Nanobody design against a DUF4357 domain

The target is a DUF4357 domain-containing protein from Lachnospiraceae, and the sequence used may be just one domain of it.

Target sequence: MNIEIYIESKRNAYYAKAIYYGEKVVVKKGGQISQDFSNSIRGGNNSRRYREDRSFVDENGRIIKDCEFSSLSTAAQFVSGRSISGYTAWKVEKGKAIGKYLQEKGLR

The binder is a 113-residue nanobody (VHH). Numbering runs sequentially along each chain and follows no antibody scheme.

Starting design: EVQLVESGGGVVQPGGSLRLSCVASRITVSDAIMAWYRQTPGNQRDWLATIRRSGATNYADSVKGRFTVSRDNAKNTVYLQMNSLRPEDTALYYCRDFLKDYWGQGTLVTVSS

Structure prediction before any mutation:
């Protein structure tokens, strides 16, 4: 499976495109991570590690290399800096979250 | 069909200036994340500048201070003002709607003495 998805805040304080493969999600270079990162996000996951690695995210928060995650929620946390559900945060199109899309297709 | 049409490329001497335009149809530039890229032969497209819905802008280090991205919402047009041009700025210049992944066909800029 190969589903194109995106996430964005209202005024684009953060935004990104990704590809959801089922077993992984790849956040594409060119997006913008949020300035803040919530302390409620547990350490040890890639959402924090990529943010701290200048080969993946530059000093201005631009994603400069594709980042791979095992879950939609971790990918959403990476971009948004918040503990949010990937199934509701990532969209396949305006007004349709990936979670609803997968449910309609019988894939969850 | 969405179209992005770049124009304003040409030949200019080092230290010169050019203003590129990207006229959009079937999308509204003020509702999009619009970006400029350039490409030299044998290389991938390099990001230069982005303008967000808010009007906030970001620039690649290689062009910061020399290039300015802007938009005119009434004309549905995005601009790239390029100043202090150098021979290494010679490239094909593209505009892009980042989220929807639409690209123009490009406009050629040549900087040579």
């Amino acid at each position: 499976m190969n589903i194109e998805i995106y996430i964005e805040s209202k005024r684009n304080a953060y935004y990104a495109k990704a590809i959801y493969y089922g077993e992984k999600v790849v956040v594409k270079k060119g997006g913008q991570i949020s300035q803040d990162f919530s302390n409620s996000i547990r350490g040890g996951n890639n959402s924090r590690r990529y943010r701290e690695d200048r080969s993946f995210v530059d000093e201005n928060g631009r994603i400069i290399k594709d980042c791979e995650f095992s879950s939609l929620s971790t990918a959403a946390q990476f971009v948004s800096g918040r503990s949010i559900s990937g199934y509701t945060a990532w969209k396949v199109e305006k007004g349709k979250a990936i979670g609803k899309y997968l449910q309609e297709k019988g894939l969850r | 069909e969405v179209q992005l049409v770049e124009s304003g490329g040409g030949v200019v001497q080092p230290g010169g200036s050019l203003r590129l335009s990207c006229v959009a149809s079937r999308i509204t530039v003020s509702d999009a994340i619009m970006a400029w890229y350039r490409q030299t032969p044998g290389n991938q497209r390099d990001w230069l500048a982005t303008i967000r819905r808010s009007g906030a802008t970001n620039y690649a280090d290689s062009v910061k201070g020399r290039f300015t991205v802007s938009r005119d919402n009434a004309k549905n047009t995005v601009y790239l003002q390029m100043n202090s041009l150098r021979p290494e700025d010679t490239a094909l210049y593209y505009c892009r709607d980042f989220l929807k992944d639409y690209w123009g066909q490009g406009t050629l800029v040549t900087v040579s003495s």

The site spans target strands bearing Tyr6, Glu8, Tyr15 and Lys17, together with neighboring loops. At the start, binder Ile33 and Arg52 lie against target Asn12 and Tyr15, and binder Arg53 forms a salt bridge with Glu8. The binder's CDR3 loop reaches Tyr6, Tyr15 and Lys17, while its framework Trp47 meets target Arg62.

All structures and outcomes here are computed estimates, and none has been checked by experiment. Each trial mutates the template, meaning the best design so far, and is compared with it. Mutations always refer to the binder.

1. Q: What happens with Ser54Asp in CDR2 and Leu99Arg in CDR3? A: Predicted affinity decreases sharply, and the template stays. Ser54 touches target Arg11, whereas Asp54 finds no lasting partner. Leu99 rests on target Tyr6 and Glu8, but Arg99 makes a backbone-to-backbone hydrogen bond with target Glu23 in a different binding pose. Either new charge could be responsible.

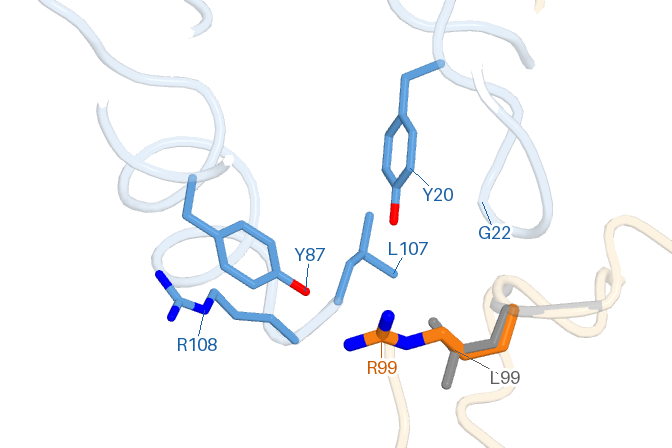
Leu99Arg near target Tyr20, Tyr87 and Leu107, with the old binder laid onto the new pose, the old side chain gray, the new one orange and target residues blue. Here and below, any dashes link polar atoms that lie close in one sampled model; the description keeps to bonds found in a majority of the models.

2. Q: How does the design respond to Arg52Leu and Ser54Ala, both in CDR2? A: Predicted affinity increases, and this variant becomes the template. Arg52 hydrogen-bonds to the backbone of target Asn12 and touches Tyr15 and Gln32; Leu52 instead nestles against Glu8, Ala13 and Tyr15. Position 54 moves from target Arg11 to Lys10. As the binder resettles, its Asp31 gains a salt bridge with Lys94 and its Tyr37 a hydrogen bond to Arg62, while its Asp101 loses a salt bridge with Lys17. Compact nonpolar groups may fit this surface better, though neither mutation can take sole credit.

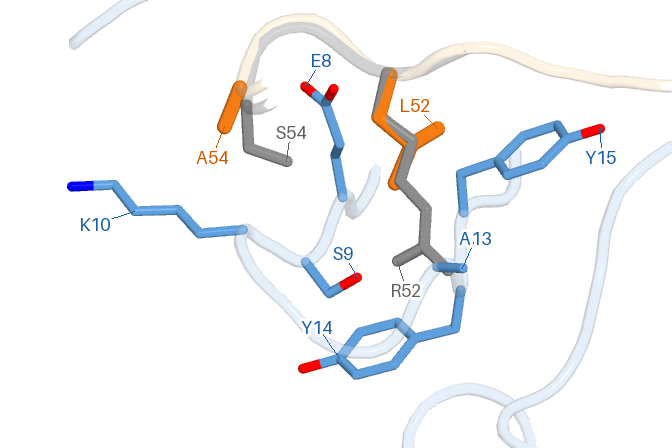
Arg52Leu and Ser54Ala beside target Glu8, Lys10, Ala13 and Tyr15, with the old binder laid onto the new pose.

3. Q: What does Ile33Lys do in CDR1? A: It brings a large decrease in predicted affinity and is dropped. Ile33 lies against target Glu8 and Tyr15, while the lysine variant cannot be placed reliably on the target. Although lysine could in principle pair with Glu8, the branched hydrocarbon beside the tyrosine ring probably matters more.

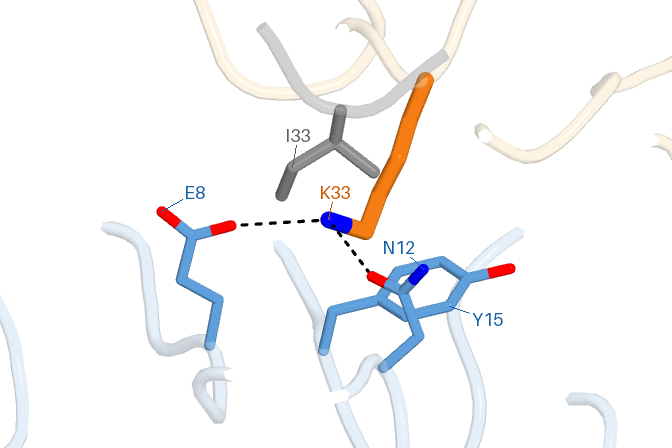
Ile33Lys with target Glu8, Asn12 and Tyr15.

4. Q: What follows from Thr57Ser and Asn58Tyr in CDR2? A: Predicted affinity decreases steeply, so neither is kept. Thr57 only grazes target Ala13, and Ser57 makes no consistent contact. Asn58 touches target Ala13 and Gln32; Tyr58 hydrogen-bonds to the Ala13 backbone and leans on Tyr15. However, binder Leu52 loses Glu8 and Ala13, the Tyr37 bond to target Arg62 disappears, and binder Asp61 sits near the like-charged Glu59. The new ring may gain its contacts at its neighbors' expense.

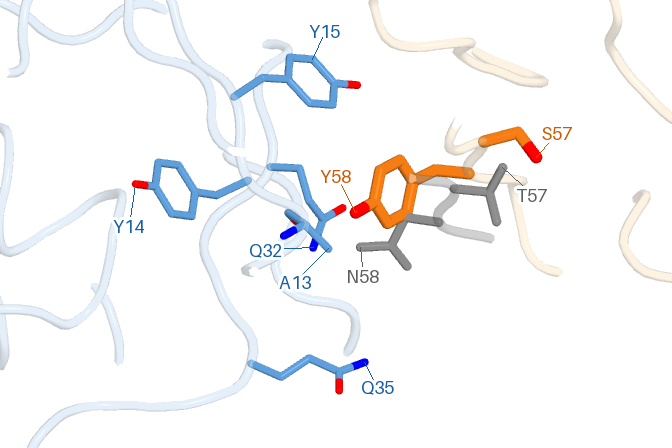
Asn58Tyr and Thr57Ser with target Ala13, Tyr15 and Gln32.

5. Q: How does Leu99Tyr in CDR3 fare? A: The template stands, because predicted affinity decreases greatly. Leu99 now sits against target Tyr6 and Lys17, and with tyrosine there the modelled complex is uncertain. A longer, rigid ring may not fit the space that leucine fills.

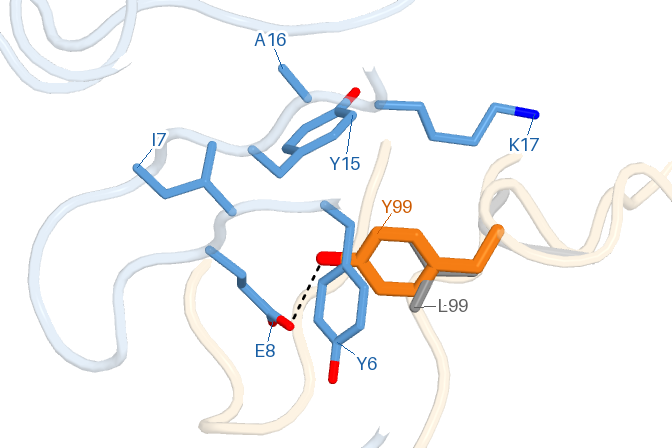
Leu99Tyr with target Tyr6, Glu8, Tyr15 and Lys17.

6. Q: What is the effect of Leu52Ile with Asn58Arg in CDR2? A: Predicted affinity is essentially unchanged, and the template is retained. Ile52 keeps target Tyr15 but exchanges Glu8 and Ala13 for Asn12. Arg58 gives up Ala13 and hydrogen-bonds to target Gln32 and the Asn60 backbone. The binder moves, and its Arg53 gains hydrogen bonds with Lys10 and Asn12, while the links to Lys94 and Arg62 from its Asp31 and Tyr37 break. Gains and losses appear to cancel.

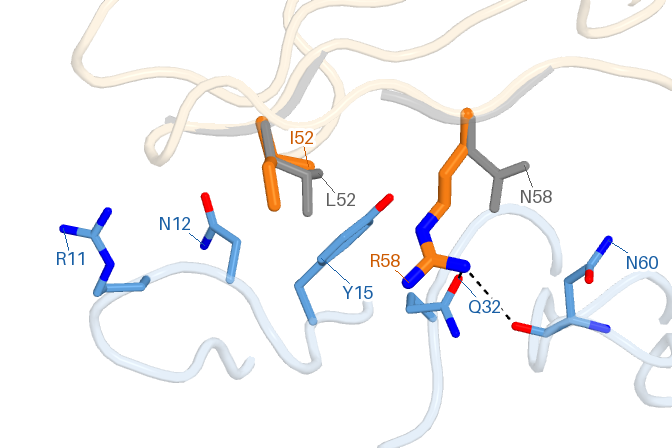
Leu52Ile and Asn58Arg near target Asn12, Tyr15, Gln32 and Asn60, with the old binder laid onto the new pose.

7. Q: What comes of Asp101Thr in CDR3? A: A large decrease in predicted affinity rules it out. Asp101 only brushes target Lys17, yet the threonine variant has no dependable placement. So faint a contact does not explain the result. The aspartate might support the loop's shape, or offset the positive charge where binder Arg96 approaches Lys17.

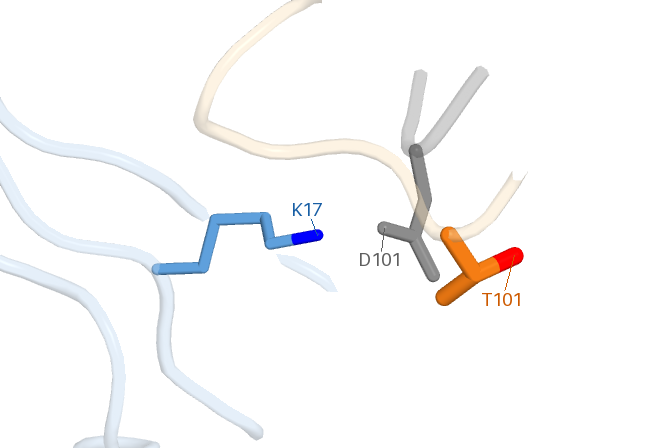
Asp101Thr near target Lys17, with the variant laid onto the earlier design's pose.

8. Q: What about Ile33Asn in CDR1 together with Arg53His in CDR2? A: Predicted affinity decreases heavily, and both are discarded. Ile33 covers target Glu8 and Tyr15. Arg53 hydrogen-bonds to target Tyr6 and holds Glu8 through a salt bridge and a backbone hydrogen bond. The double mutant yields no trustworthy complex. Losing the nonpolar group at 33 would fit the Ile33Lys result, but the histidine's share is unknown.

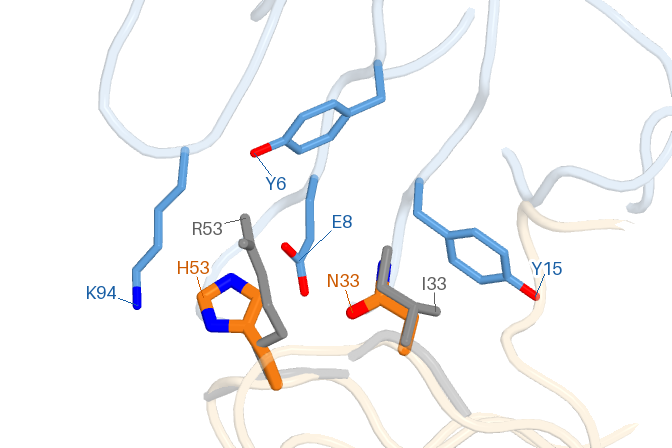
Arg53His and Ile33Asn near target Tyr6, Glu8, Tyr15 and Lys94, with the variant laid onto the earlier design's pose.

9. Q: How does Ala54Ile in CDR2 turn out? A: Predicted affinity decreases by a wide margin, so alanine stays. Both side chains touch target Lys10, but with isoleucine, binder Ala56 loses Arg11 and binder Asn58 loses Ala13 and Gln32. The extra bulk probably lifts the rest of the loop away from the target.

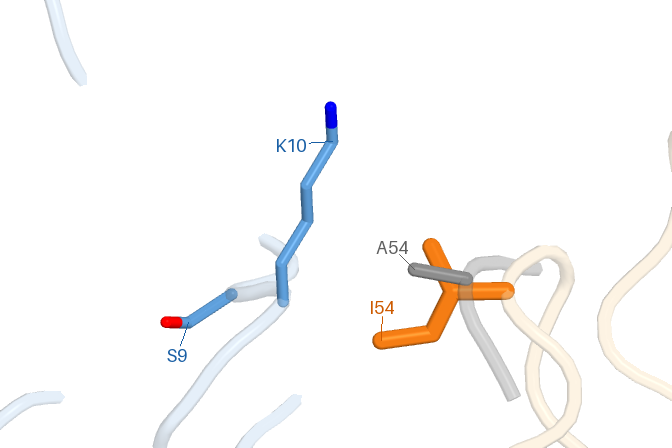
Ala54Ile with target Ser9 and Lys10.

10. Q: What does Phe98Thr do in CDR3? A: It decreases predicted affinity drastically and is not kept. Phe98 spreads over target Tyr15, Ala16, Lys17, Gly30 and Gly31, and its backbone hydrogen-bonds to Lys17. With threonine, no convincing binding arrangement emerges. Glycines leave room for a flat ring to lie close to the target's backbone, and threonine is probably too small to cover that patch.

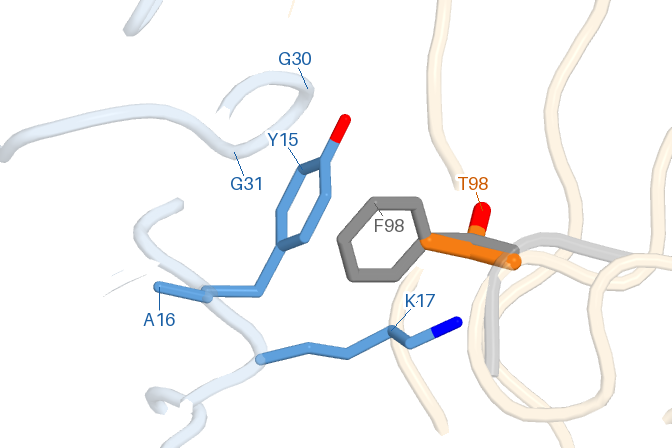
Phe98Thr with target Tyr15, Ala16, Lys17, Gly30 and Gly31.

11. Q: What happens with Leu99Phe in CDR3? A: Again the template holds, as predicted affinity decreases sharply. Leucine's contacts with target Tyr6 and Lys17 give way to an uncertain complex. Since phenylalanine lacks tyrosine's hydroxyl, the shared trouble seems to be the size or shape of the ring.

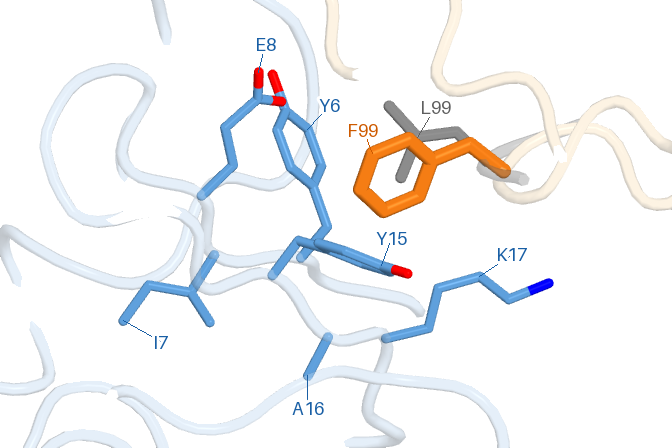
Leu99Phe with target Tyr6, Glu8, Tyr15 and Lys17.

12. Q: How do Leu52Gln and Ala56Ser in CDR2 perform? A: Together they cause a large decrease in predicted affinity and are set aside. Gln52 keeps only Tyr15 of leucine's target partners, and Ser56 fails to hold the Arg11 contact that alanine makes. The binder slides, losing its bonds from Asp31 to Lys94, Tyr37 to Arg62 and Arg53 to Tyr6. Polar groups may suit these close contacts poorly, though the two effects cannot be separated.

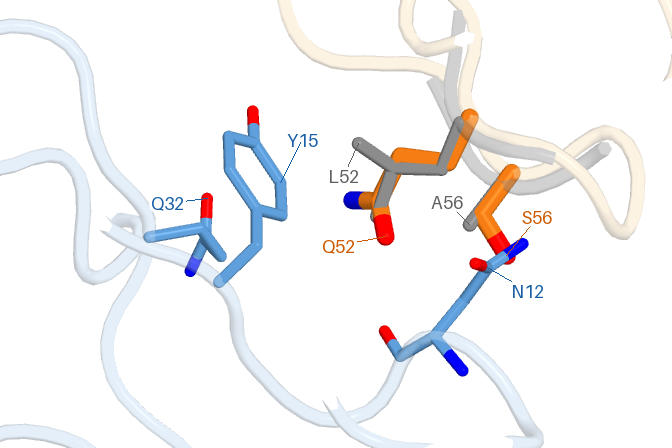
Leu52Gln and Ala56Ser near target Asn12, Tyr15 and Gln32, with the old binder laid onto the new pose.

13. Q: What results from Ala54Ser in CDR2 with Leu99Phe in CDR3? A: Predicted affinity decreases steeply, leaving the template in place. Ala54 touches target Lys10 and Leu99 touches Tyr6 and Lys17, but the variant cannot be positioned with any certainty. Leu99Phe does this alone, so the trial says little about serine beyond its not compensating.

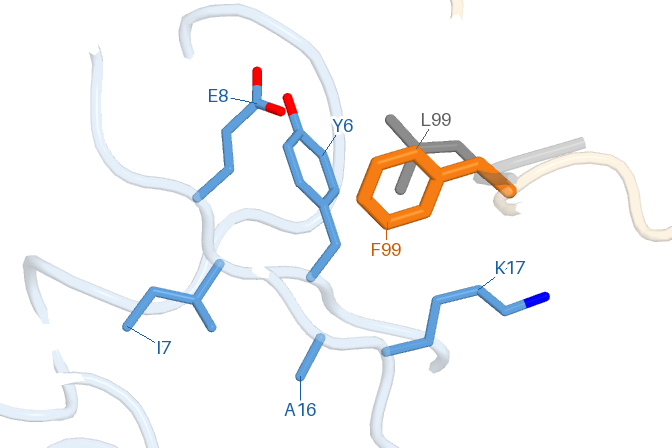
Leu99Phe with target Tyr6, Glu8 and Lys17.

14. Q: What is the effect of Asp31Thr in CDR1? A: The decrease in predicted affinity is large, and aspartate remains. Asp31 forms a salt bridge with target Lys94, which neutral threonine cannot make, and the variant has no reliable fit. The charge pair may help anchor this pose, although trial 6 shows that a repositioned binder can manage without it.

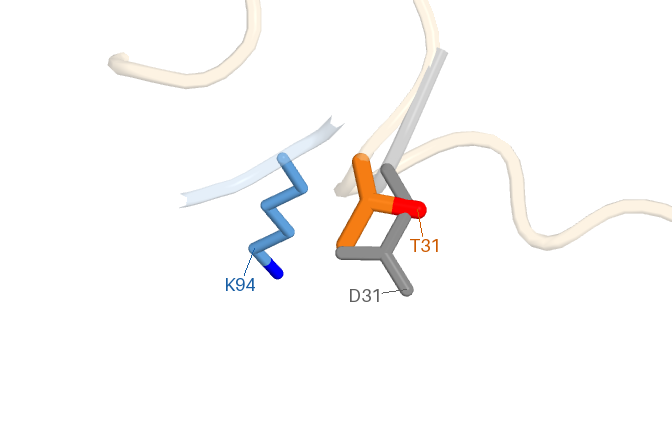
Asp31Thr near target Lys94, with the variant laid onto the earlier design's pose.

15. Q: How does Leu52Gln in CDR2 combine with Leu99Phe in CDR3? A: Predicted affinity decreases greatly, and neither carries forward. Gln52 keeps target Tyr15 but loses Glu8 and Ala13, while Phe99 keeps Tyr6 but loses Lys17. In the displaced binder, Arg53 lets go of target Tyr6 and loses its backbone hydrogen bond to Glu8. Both positions cover less of the site than leucine does, though Leu99Phe alone could account for the outcome.

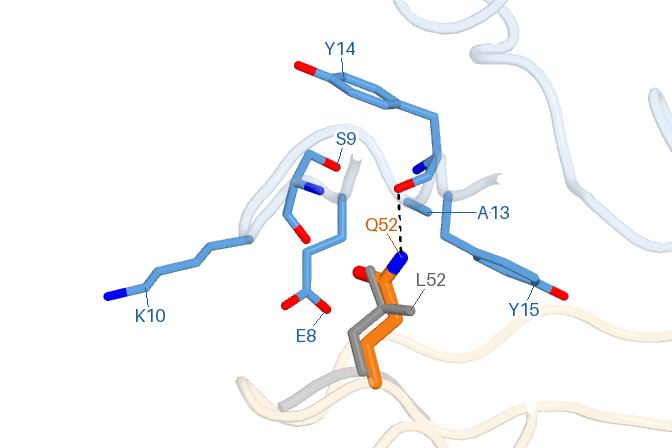
Leu52Gln with target Glu8, Lys10, Ala13 and Tyr15.

16. Q: What does Phe98Arg do in CDR3? A: Predicted affinity decreases severely, so the template is unaltered. Phenylalanine's broad contact with target Tyr15 to Lys17 and the two glycines is replaced by no credible complex. Arginine is large but brings a positive charge near target Lys17. Taken with Phe98Thr, this suggests that the patch needs a broad, nonpolar surface.

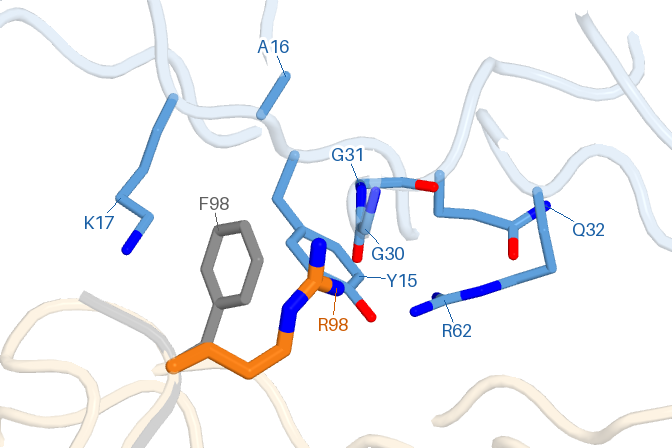
Phe98Arg near target Tyr15, Lys17, Gly30 and Gly31, with the variant laid onto the earlier design's pose.

17. Q: What follows from Arg53Ser in CDR2? A: Predicted affinity increases, and the variant becomes the template. Arginine's salt bridge with target Glu8 and its contacts with Tyr6 disappear, but Ser53 keeps the backbone hydrogen bond to Glu8 and makes another hydrogen bond to that residue. Binder Asp31 now also rests against Lys94, while binder Leu52 loses Glu8. A short hydroxyl side chain may hold Glu8 with less crowding and less loss of flexibility than arginine.

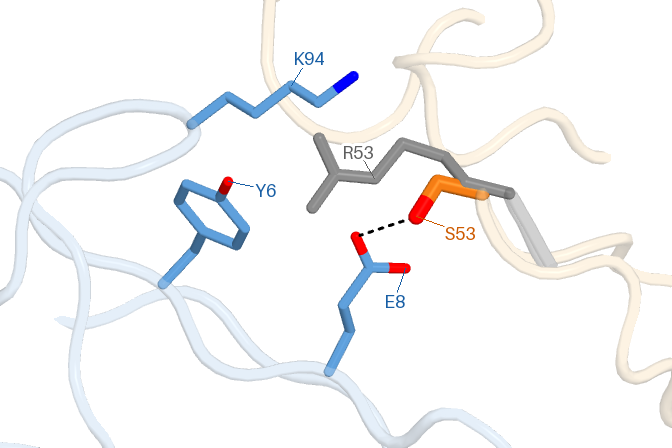
Arg53Ser with target Tyr6, Glu8 and Lys94.

The best design overall comes from trial 17 and carries Arg52Leu, Arg53Ser and Ser54Ala. Its predicted affinity is far above that of the starting design, and its interface is modelled with confidence.

Final design: EVQLVESGGGVVQPGGSLRLSCVASRITVSDAIMAWYRQTPGNQRDWLATILSAGATNYADSVKGRFTVSRDNAKNTVYLQMNSLRPEDTALYYCRDFLKDYWGQGTLVTVSS

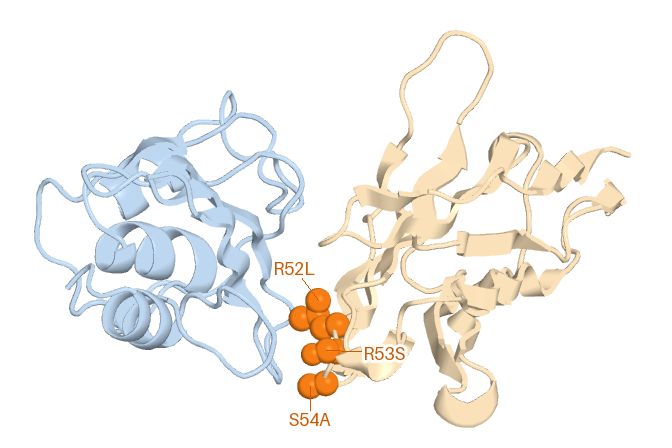
The whole final complex, with the target pale blue, the binder pale orange and the side chains that differ from the start as orange spheres.

The predictions favor a binder that surrounds target Tyr15 with mostly nonpolar side chains: Ile33, an aliphatic residue such as Leu52, and the Phe98 ring, which extends over target Gly30 and Gly31. Binder Thr50 adds a hydrogen bond to Tyr15, and Trp47 meets target Arg62. Leucine is preferred at 99, against target Tyr6 and Lys17. In CDR2, the models favor small residues, with Ser53 hydrogen-bonding to Glu8, Ala54 against Lys10 and Ala56 against Arg11 and Ala13. They also favor Asp31 opposite target Lys94, and keeping Asp101 despite its slight contact.

The changes they disfavor are lysine at 33, bulk at 54, threonine or arginine at 98, aromatic rings at 99, and exchanging either of those aspartates for threonine. Asparagine at 33, glutamine at 52 and tyrosine at 58 also look unfavorable, though each appears only alongside another mutation.